Side-chain replacements in an antibody Fv against YqkB

A cysteine set between two glycines marks one loop of the binding site on YqkB, an uncharacterized protein from Bacillus subtilis. The binder is an antibody Fv. However plausible they look, all structures and binding effects here are computed, not measured.

Target sequence: MNIHVTDAAKQALQQAFDANPGKKAQLRYDAEGCGCAVSGVPTIWLAEELTGQCEQLETNGIPLYIQSSQKVFFDDQMTIDYNEKAKTLALKSPAEMLSPRMSILVK

Starting design: VH: QVQLVQSGAEVKKPGASVKVSCKASGYTGINYYVNWMRQAPGQGLEWMGWIFLIDGATTYADKFQGRVTFTLDTSISTAYMELSRLRSDDTAVYYCARHHVKTLGGLRYWGQGTLVTVSS VL: DVVMTQSPLSLPVTLGQPASISCRSSQSLLASQGFNSVHWYLQKPGQSPQLLIYLAEYRDSGVPDRFSGSGSGTDFTLKISRVEAEDVGVYYCMQNYSLPFTFGQGTKLEIK

Modelled complex:
Amino acid sequence: MNIHVTDAAKQALQQAFDANPGKKAQLRYDAEGCGCAVSGVPTIWLAEELTGQCEQLETNGIPLYIQSSQKVFFDDQMTIDYNEKAKTLALKSPAEMLSPRMSILVK
Amino acid sequence: QVQLVQSGAEVKKPGASVKVSCKASGYTGINYYVNWMRQAPGQGLEWMGWIFLIDGATTYADKFQGRVTFTLDTSISTAYMELSRLRSDDTAVYYCARHHVKTLGGLRYWGQGTLVTVSS
Amino acid sequence: DVVMTQSPLSLPVTLGQPASISCRSSQSLLASQGFNSVHWYLQKPGQSPQLLIYLAEYRDSGVPDRFSGSGSGTDFTLKISRVEAEDVGVYYCMQNYSLPFTFGQGTKLEIK
Repeated sequence: MNIHVTDAAKQALQQAFDANPGKKAQLRYDAEGCGCAVSGVPTIWLAEELTGQCEQLETNGIPLYIQSSQKVFFDDQMTIDYNEKAKTLALKSPAEMLSPRMSILVK
Repeated sequence: QVQLVQSGAEVKKPGASVKVSCKASGYTGINYYVNWMRQAPGQGLEWMGWIFLIDGATTYADKFQGRVTFTLDTSISTAYMELSRLRSDDTAVYYCARHHVKTLGGLRYWGQGTLVTVSS
Repeated sequence: DVVMTQSPLSLPVTLGQPASISCRSSQSLLASQGFNSVHWYLQKPGQSPQLLIYLAEYRDSGVPDRFSGSGSGTDFTLKISRVEAEDVGVYYCMQNYSLPFTFGQGTKLEIK
């Protein structure tokens, strides 16, 4: 599983990392508050401890983790992009926009 | 690019069954649902249900429960929809469309449609 | 089941003029993190439906910027700022908030 992080997305993530020293970034599906047929939305979770059995993702210089059990819900190649107009991250694959607006949640 | 190619048009008599195939190619994985819709002539779209590609789990709309069956042959990236005890009001174009298991997004990729005509 | 009600059902429009289509749901479609689980499709004559707008407001790749979507909760709108000949067809809203997925009745857009 490879994730390419664009330069603008790296800047946004780095600002969040700098504001939260000692926390680790984890890619997750967040199902909180969802009563919908699809299960949750892709989210970056910043926390001091990783939850469950995690592994580090291959990226171009951004330290990012995933729970091994959740890998099946993501694509083998993805991009974390930045929407300059909306000032939000996005997660996409070659075939799909997985999230047009991906939040960073600090825990 | 992702493509969904469906089997050809069919003409059936009332009481028969029909089986429509939907073959995926391109950037395909198994972390998807295949949805089935139909559209009667001059009418709107109606969702029939879906099948999860990883484990074959199905959900059928209540209207079709007991008459429709979704199956998979993952070795050839193909989903099937079988509708039994056909009636004349089952005459419709049947579509497959895929939906990523974990996105809130819409149905981006659709098959070309399969016309099923049920006439006596 | 969530009922999706479109208006108008028939929409004759002069070429180059704006068009607006309404979709109302029988329950809120507001989902996780403020996303609305409503999508808009265009079915051109003789074709499969094609996705235009997803999550109420996001244009799918390759969709011209004259298409826009808005709304939240139960009331949603698709707008075309300047109608072109290629925009002719039937427009559907769809919800995937809850099973079964349901579509609006369709809005037939024609050039008059």

Binder residues carry HC (heavy chain) or LC (light chain), and unlabelled residues are the target's. Numbering runs sequentially along each chain.

Round 1 applies HC G106K/LC Y97F to the starting design. The glycine, in CDR-H3, has no stable contact, while the CDR-L3 tyrosine lies against G35 and C36 and shares a backbone hydrogen bond with A37. The pair is predicted to be neutral and is not kept. The lysine forms a salt bridge with E96 and bonds to the M97 backbone, but the phenylalanine keeps only the A37 bond and HC R108 releases A95, so gains and losses may cancel.

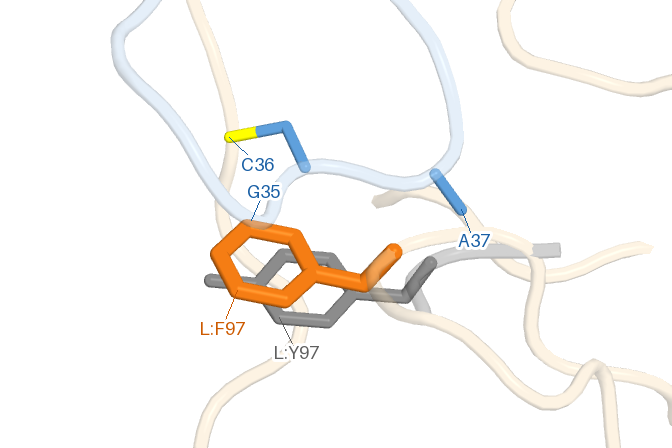
LC Y97F, with the old side chain gray, the new one orange, and target G35, C36 and A37 blue. These views use one predicted model apiece and draw its polar contacts as dashes; the description keeps to bonds found in a majority of the models.

Round 2 tries HC V101W/K102V/T103F with LC G34T. In CDR-H3, the valine touches F73, the lysine Y29, S39 and F73, and the threonine L98; the CDR-L1 glycine grazes R101. The variant ranks far lower than the start. No reliable complex emerges, so contacts cannot explain the result, though two new aromatic rings may overcrowd the loop.

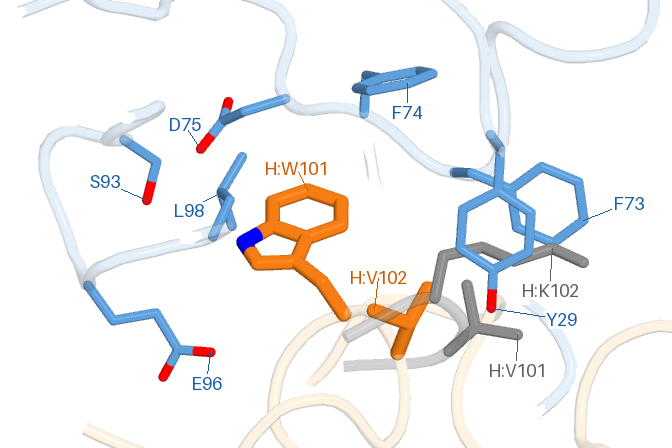
HC V101W/K102V with target residues including Y29, F73 and L98.

Round 3 is LC S32I/N96S. The CDR-L1 serine bonds to the backbone of E32 and C34 and touches V41, and the asparagine brushes A37. Together the replacements are predicted to be harmful. Isoleucine spreads over D30, A31, E32, C34 and V41 without those hydrogen bonds, and the new serine skims V38. Lost polar contacts may be the cost, but neither replacement is isolated.

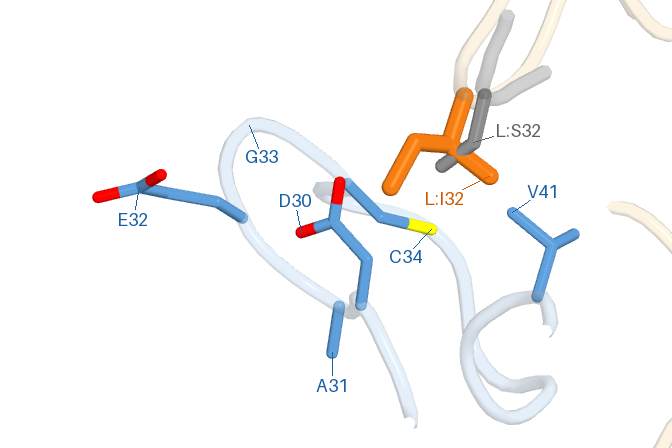
LC S32I beside target D30 through C34 and V41.

Round 4 tests LC Y97F alone, where the tyrosine meets G35, C36 and A37. It ranks level with the start, which remains the current lead. Phenylalanine preserves all these contacts, suggesting that the hydroxyl is dispensable.

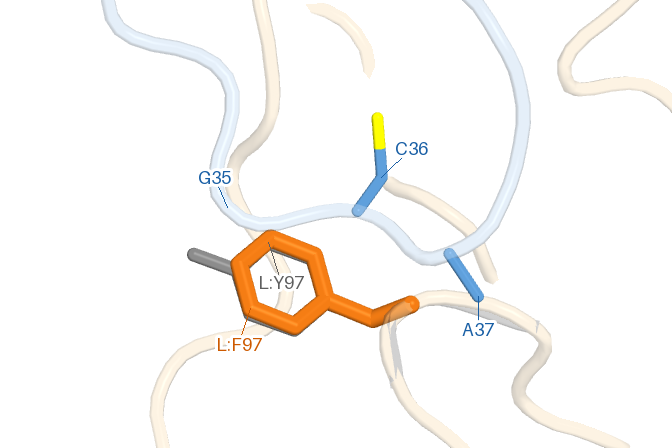
LC Y97F against target G35, C36 and A37.

In round 5, HC K102G removes the lysine lying against Y29, S39 and F73. This ranks higher and becomes the current lead. Glycine only grazes Y29, P42, F73 and L98, so the gain probably comes from taking a charge out of a hydrophobic pocket, where it would shed water without finding a partner.

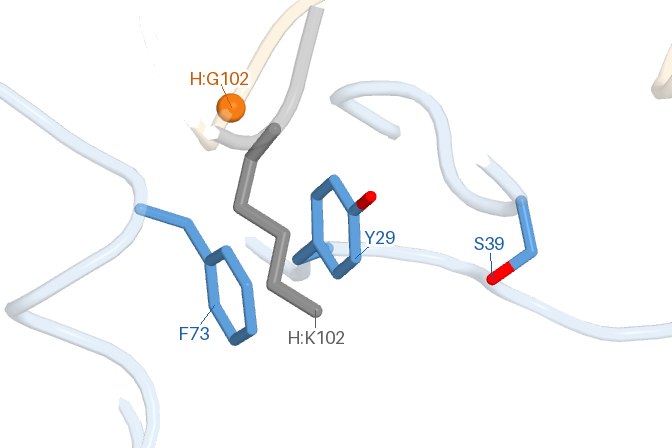
HC K102G near target Y29, S39 and F73.

Round 6 makes HC L104Q, at a CDR-H3 leucine resting on V38, S39 and V41. The replacement is predicted to be harmless but is not carried forward. Glutamine covers the same residues plus G40 and bonds to the V38 and S39 backbone, which may pay for its greater polarity.

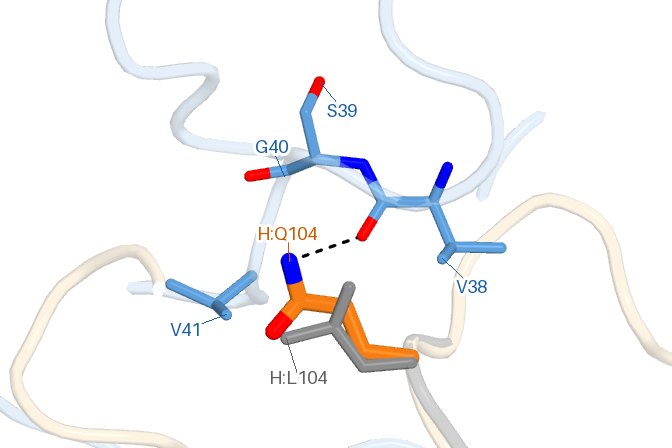
HC L104Q along target V38 through V41.

Round 7, HC H99F, replaces a CDR-H3 histidine that touches V38. It is predicted to be strongly deleterious. Phenylalanine finds no lasting contact, the binder shifts, and HC N31 loses its bonds to the V72 and F74 backbone. The histidine's polar ring may help hold the loop in shape.

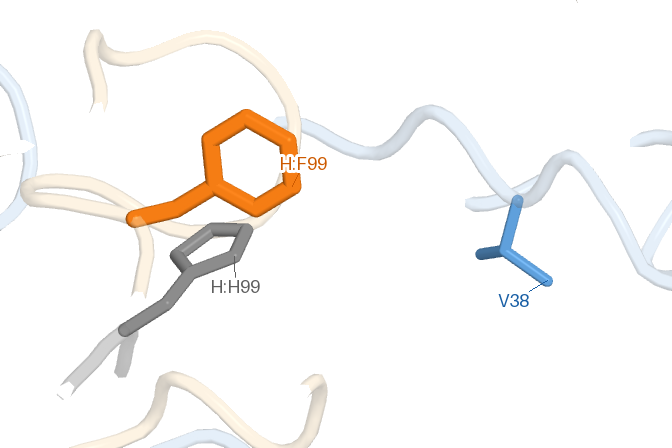
HC H99F with target V38.

Round 8 moves next door with HC H100Y. This histidine bonds to D75 and sits against E96 and L98. The design ranks lower. Tyrosine keeps the packing and bonds to the F73 backbone, but both it and HC N31 lack the bond to D75. A new one from HC Y27 apparently does not compensate.

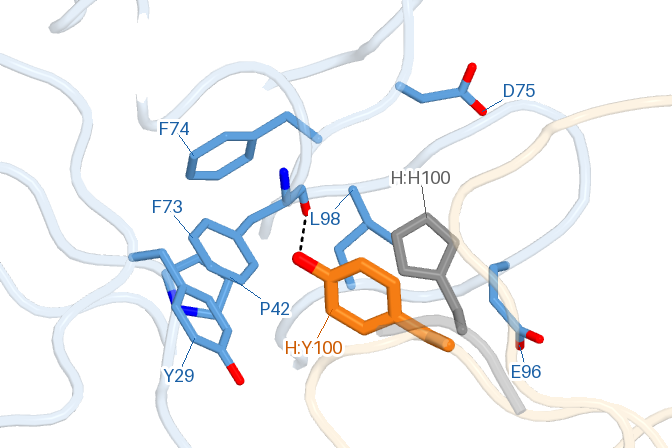
HC H100Y among target residues including F73, D75, E96 and L98.

Round 9 combines HC V101Y/T103Y with LC S32V/Y54F. The valine touches F73, the threonine holds L98, the serine bonds to the E32 backbone, and the framework tyrosine covers M97 and P100. The set ranks far lower. The binder shifts, with HC Y101 bonding to D75 and S93 and HC Y103 lying on V38; LC V32 lacks the E32 bond and LC F54 loses M97. As in round 2, bulk at HC 101 and 103 is a plausible but unproven cause.

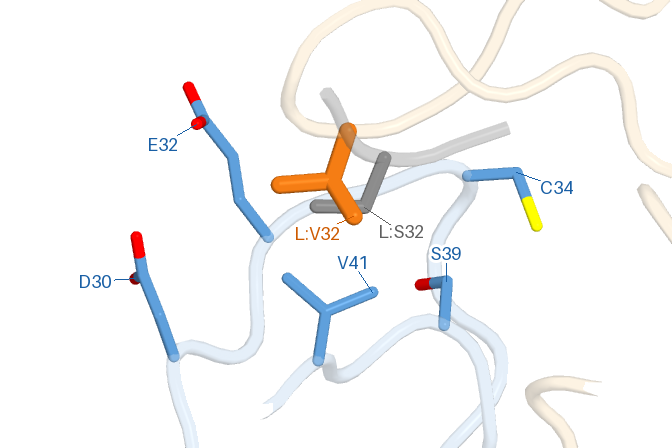
LC S32V near target E32, C34 and V41.

Round 10 shortens a CDR-L2 contact with P100 through LC L55V. The predicted effect is neutral, and leucine stays. Valine no longer reaches the target, so this contact seems expendable, perhaps because aromatic LC residues also surround P100.

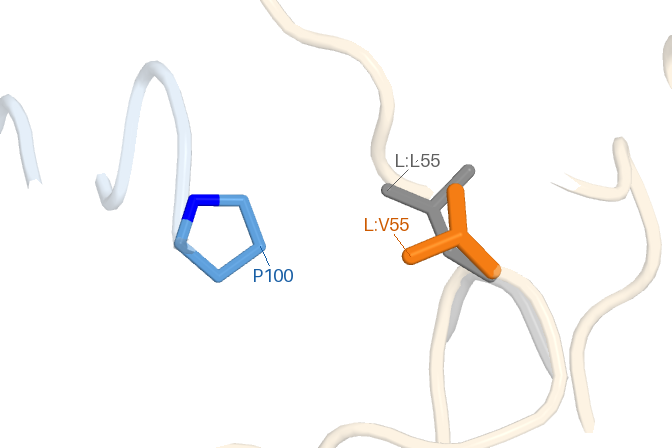
LC L55V beside target P100.

Round 11 joins HC G102L with LC S37L/N96S/Y97F. The glycine skims the Y29 pocket, the serine has no stable contact, the asparagine grazes V38, and the tyrosine meets C36 and A37. The combination is predicted to be beneficial, and all four replacements enter the current lead. HC L102 nestles against Y29, P42, F74 and L98, LC L37 reaches C36, and the other two positions keep their contacts. Filling the pocket with an uncharged side chain and covering the cysteine could both help, but their shares cannot be separated.

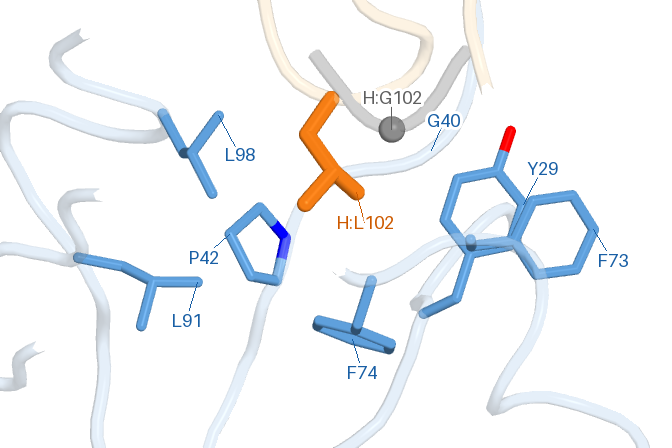
HC G102L among target residues including Y29, P42, F74 and L98.

Round 12 is LC Q33N, at a CDR-L1 glutamine that touches V41 and bonds through its backbone to R101. The ranking is about unchanged, and the current lead stands. Asparagine only brushes S39, V41 and R101, so the longer side chain appears to contribute little.

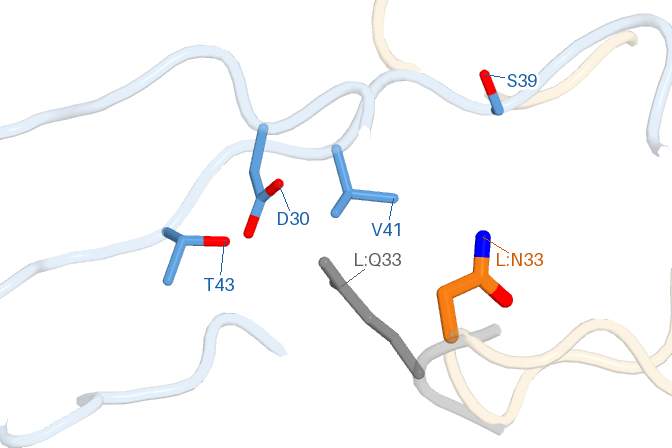
LC Q33N with target D30, S39, V41 and T43.

Round 13 pairs the same LC Q33N with HC G106K, where the glycine still lacks a stable contact. The pair is predicted to be helpful, and both are carried forward. Lysine forms a salt bridge with E96 and bonds to the M97 backbone, while asparagine stays in marginal contact. Since LC Q33N alone is neutral, the lysine is the likely source, although round 1 suggests that its benefit depends on the surrounding sequence.

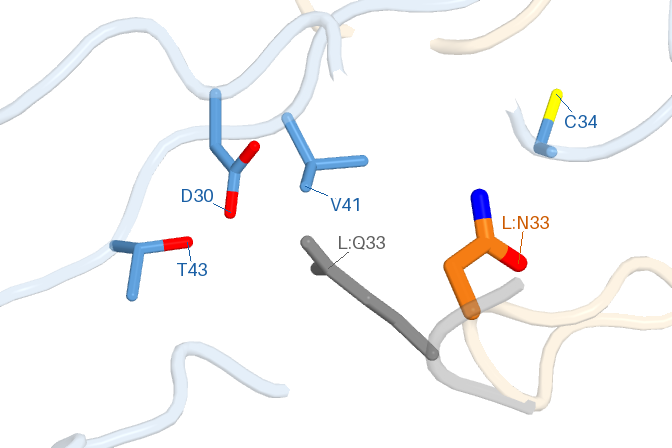
LC Q33N with target D30, C34, V41 and T43.

In round 14, HC L104G strips away the side chain covering V38 and V41. The result ranks lower. Glycine scarcely reaches V38. Given that glutamine is tolerated, the position probably needs enough length to cover the valines more than it needs strict hydrophobicity.

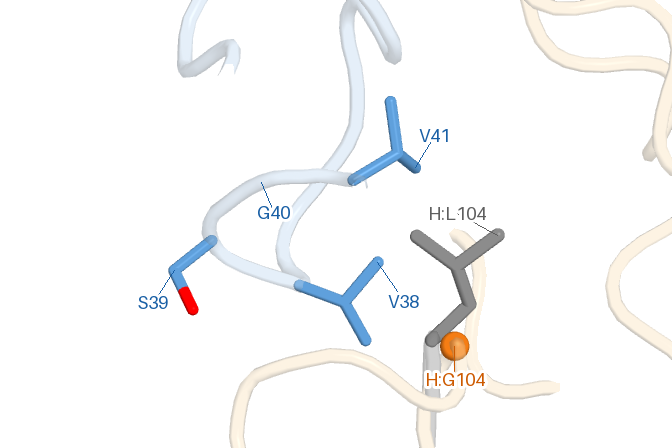
HC L104G along target V38 through V41.

Round 15 brings HC L104R/R108H and LC F97Y/S98Q. The leucine covers V38 and V41, the arginine bonds to the A95 backbone and touches E96, the phenylalanine meets G35 through A37, and the serine grazes A37. This set is predicted to be very harmful. HC R104 bonds to the A37 and V38 backbone but leaves V41, and the other three make only faint contact. A charge beside the valines may be responsible, though the simultaneous losses leave this open.

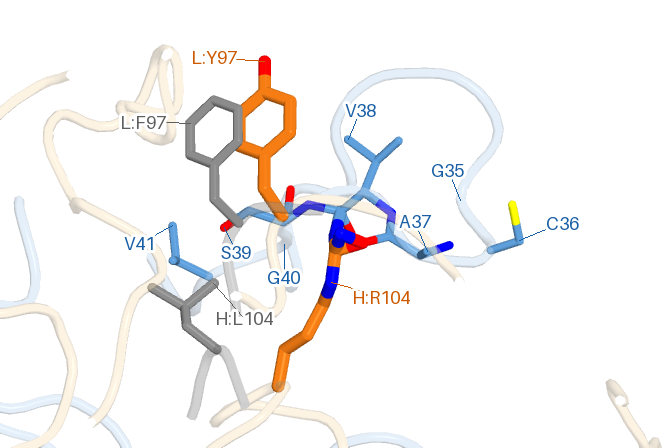
HC L104R and LC F97Y along target G35 through V41.

Round 16 tests HC K106N/R108I with LC S32L/L99Y. The lysine engages E96 and M97, the arginine A95 and E96, the serine G33 and C34, and the leucine A37. The variant ranks alongside the current lead and is not adopted. The salt bridge disappears, but HC I108 touches E96, HC Y109 bonds to it, LC L32 covers G33 through G35, and LC Y99 keeps A37. These contacts may offset the missing lysine.

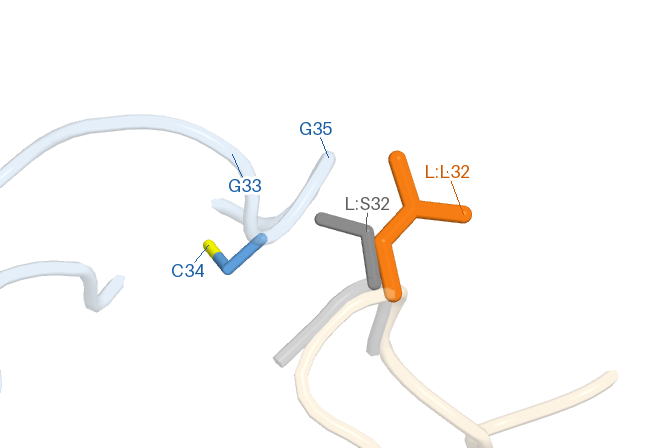
LC S32L against target G33, C34 and G35.

Round 17 tries HC L104Q/R108A with LC S32I/N33D. The leucine covers V38 and V41, the arginine engages A95 and E96, the serine holds G33 and C34, and the asparagine skims C34, V41 and R101. The set is predicted to be neutral, leaving the current lead in place. Glutamine keeps both valines, alanine gives up the A95 bond, isoleucine covers G33 through G35, and aspartate meets C34 and R101. Added loop packing may balance the loss, and LC S32I, part of a harmful pair in round 3, is tolerated here.

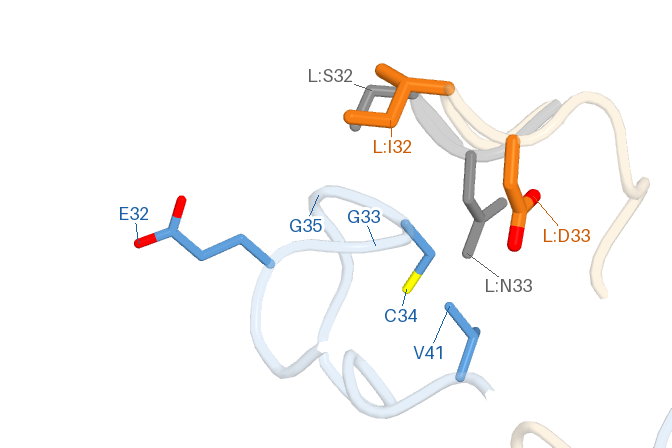
LC S32I/N33D beside target E32 through G35 and V41.

The best design overall comes from round 13 and ranks far higher than the start. It carries HC K102L/G106K and LC Q33N/S37L/N96S/Y97F.

Final design: VH: QVQLVQSGAEVKKPGASVKVSCKASGYTGINYYVNWMRQAPGQGLEWMGWIFLIDGATTYADKFQGRVTFTLDTSISTAYMELSRLRSDDTAVYYCARHHVLTLGKLRYWGQGTLVTVSS VL: DVVMTQSPLSLPVTLGQPASISCRSSQSLLASNGFNLVHWYLQKPGQSPQLLIYLAEYRDSGVPDRFSGSGSGTDFTLKISRVEAEDVGVYYCMQSFSLPFTFGQGTKLEIK

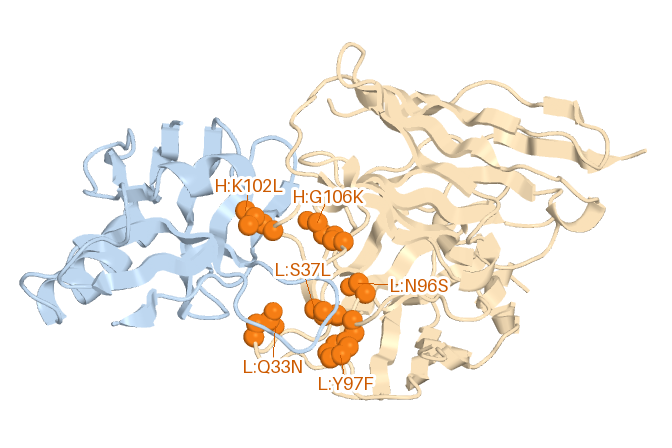
The final complex, with the target pale blue, the binder pale orange, and side chains that differ from the start as orange spheres.

Against YqkB, the predictions favor an interface built around CDR-H3. They prefer an uncharged residue at HC 102, with leucine filling the pocket of Y29, P42, F74 and L98, and leucine or glutamine at HC 104 over V38 and V41. They favor keeping histidine at HC 99 and 100, the latter joining HC N31 in bonding to D75. Lysine at HC 106 can help opposite E96, depending on context. On the cysteine loop, the best model places leucine at LC 37 and an aromatic ring at LC 97 against C36, while LC 33 and 55 tolerate shorter side chains. The predictions disfavor lysine at HC 102, glycine at HC 104, and larger rings in place of either histidine. On the weaker evidence of combined replacements, they also argue against aromatic bulk at HC 101 and 103 and arginine at HC 104.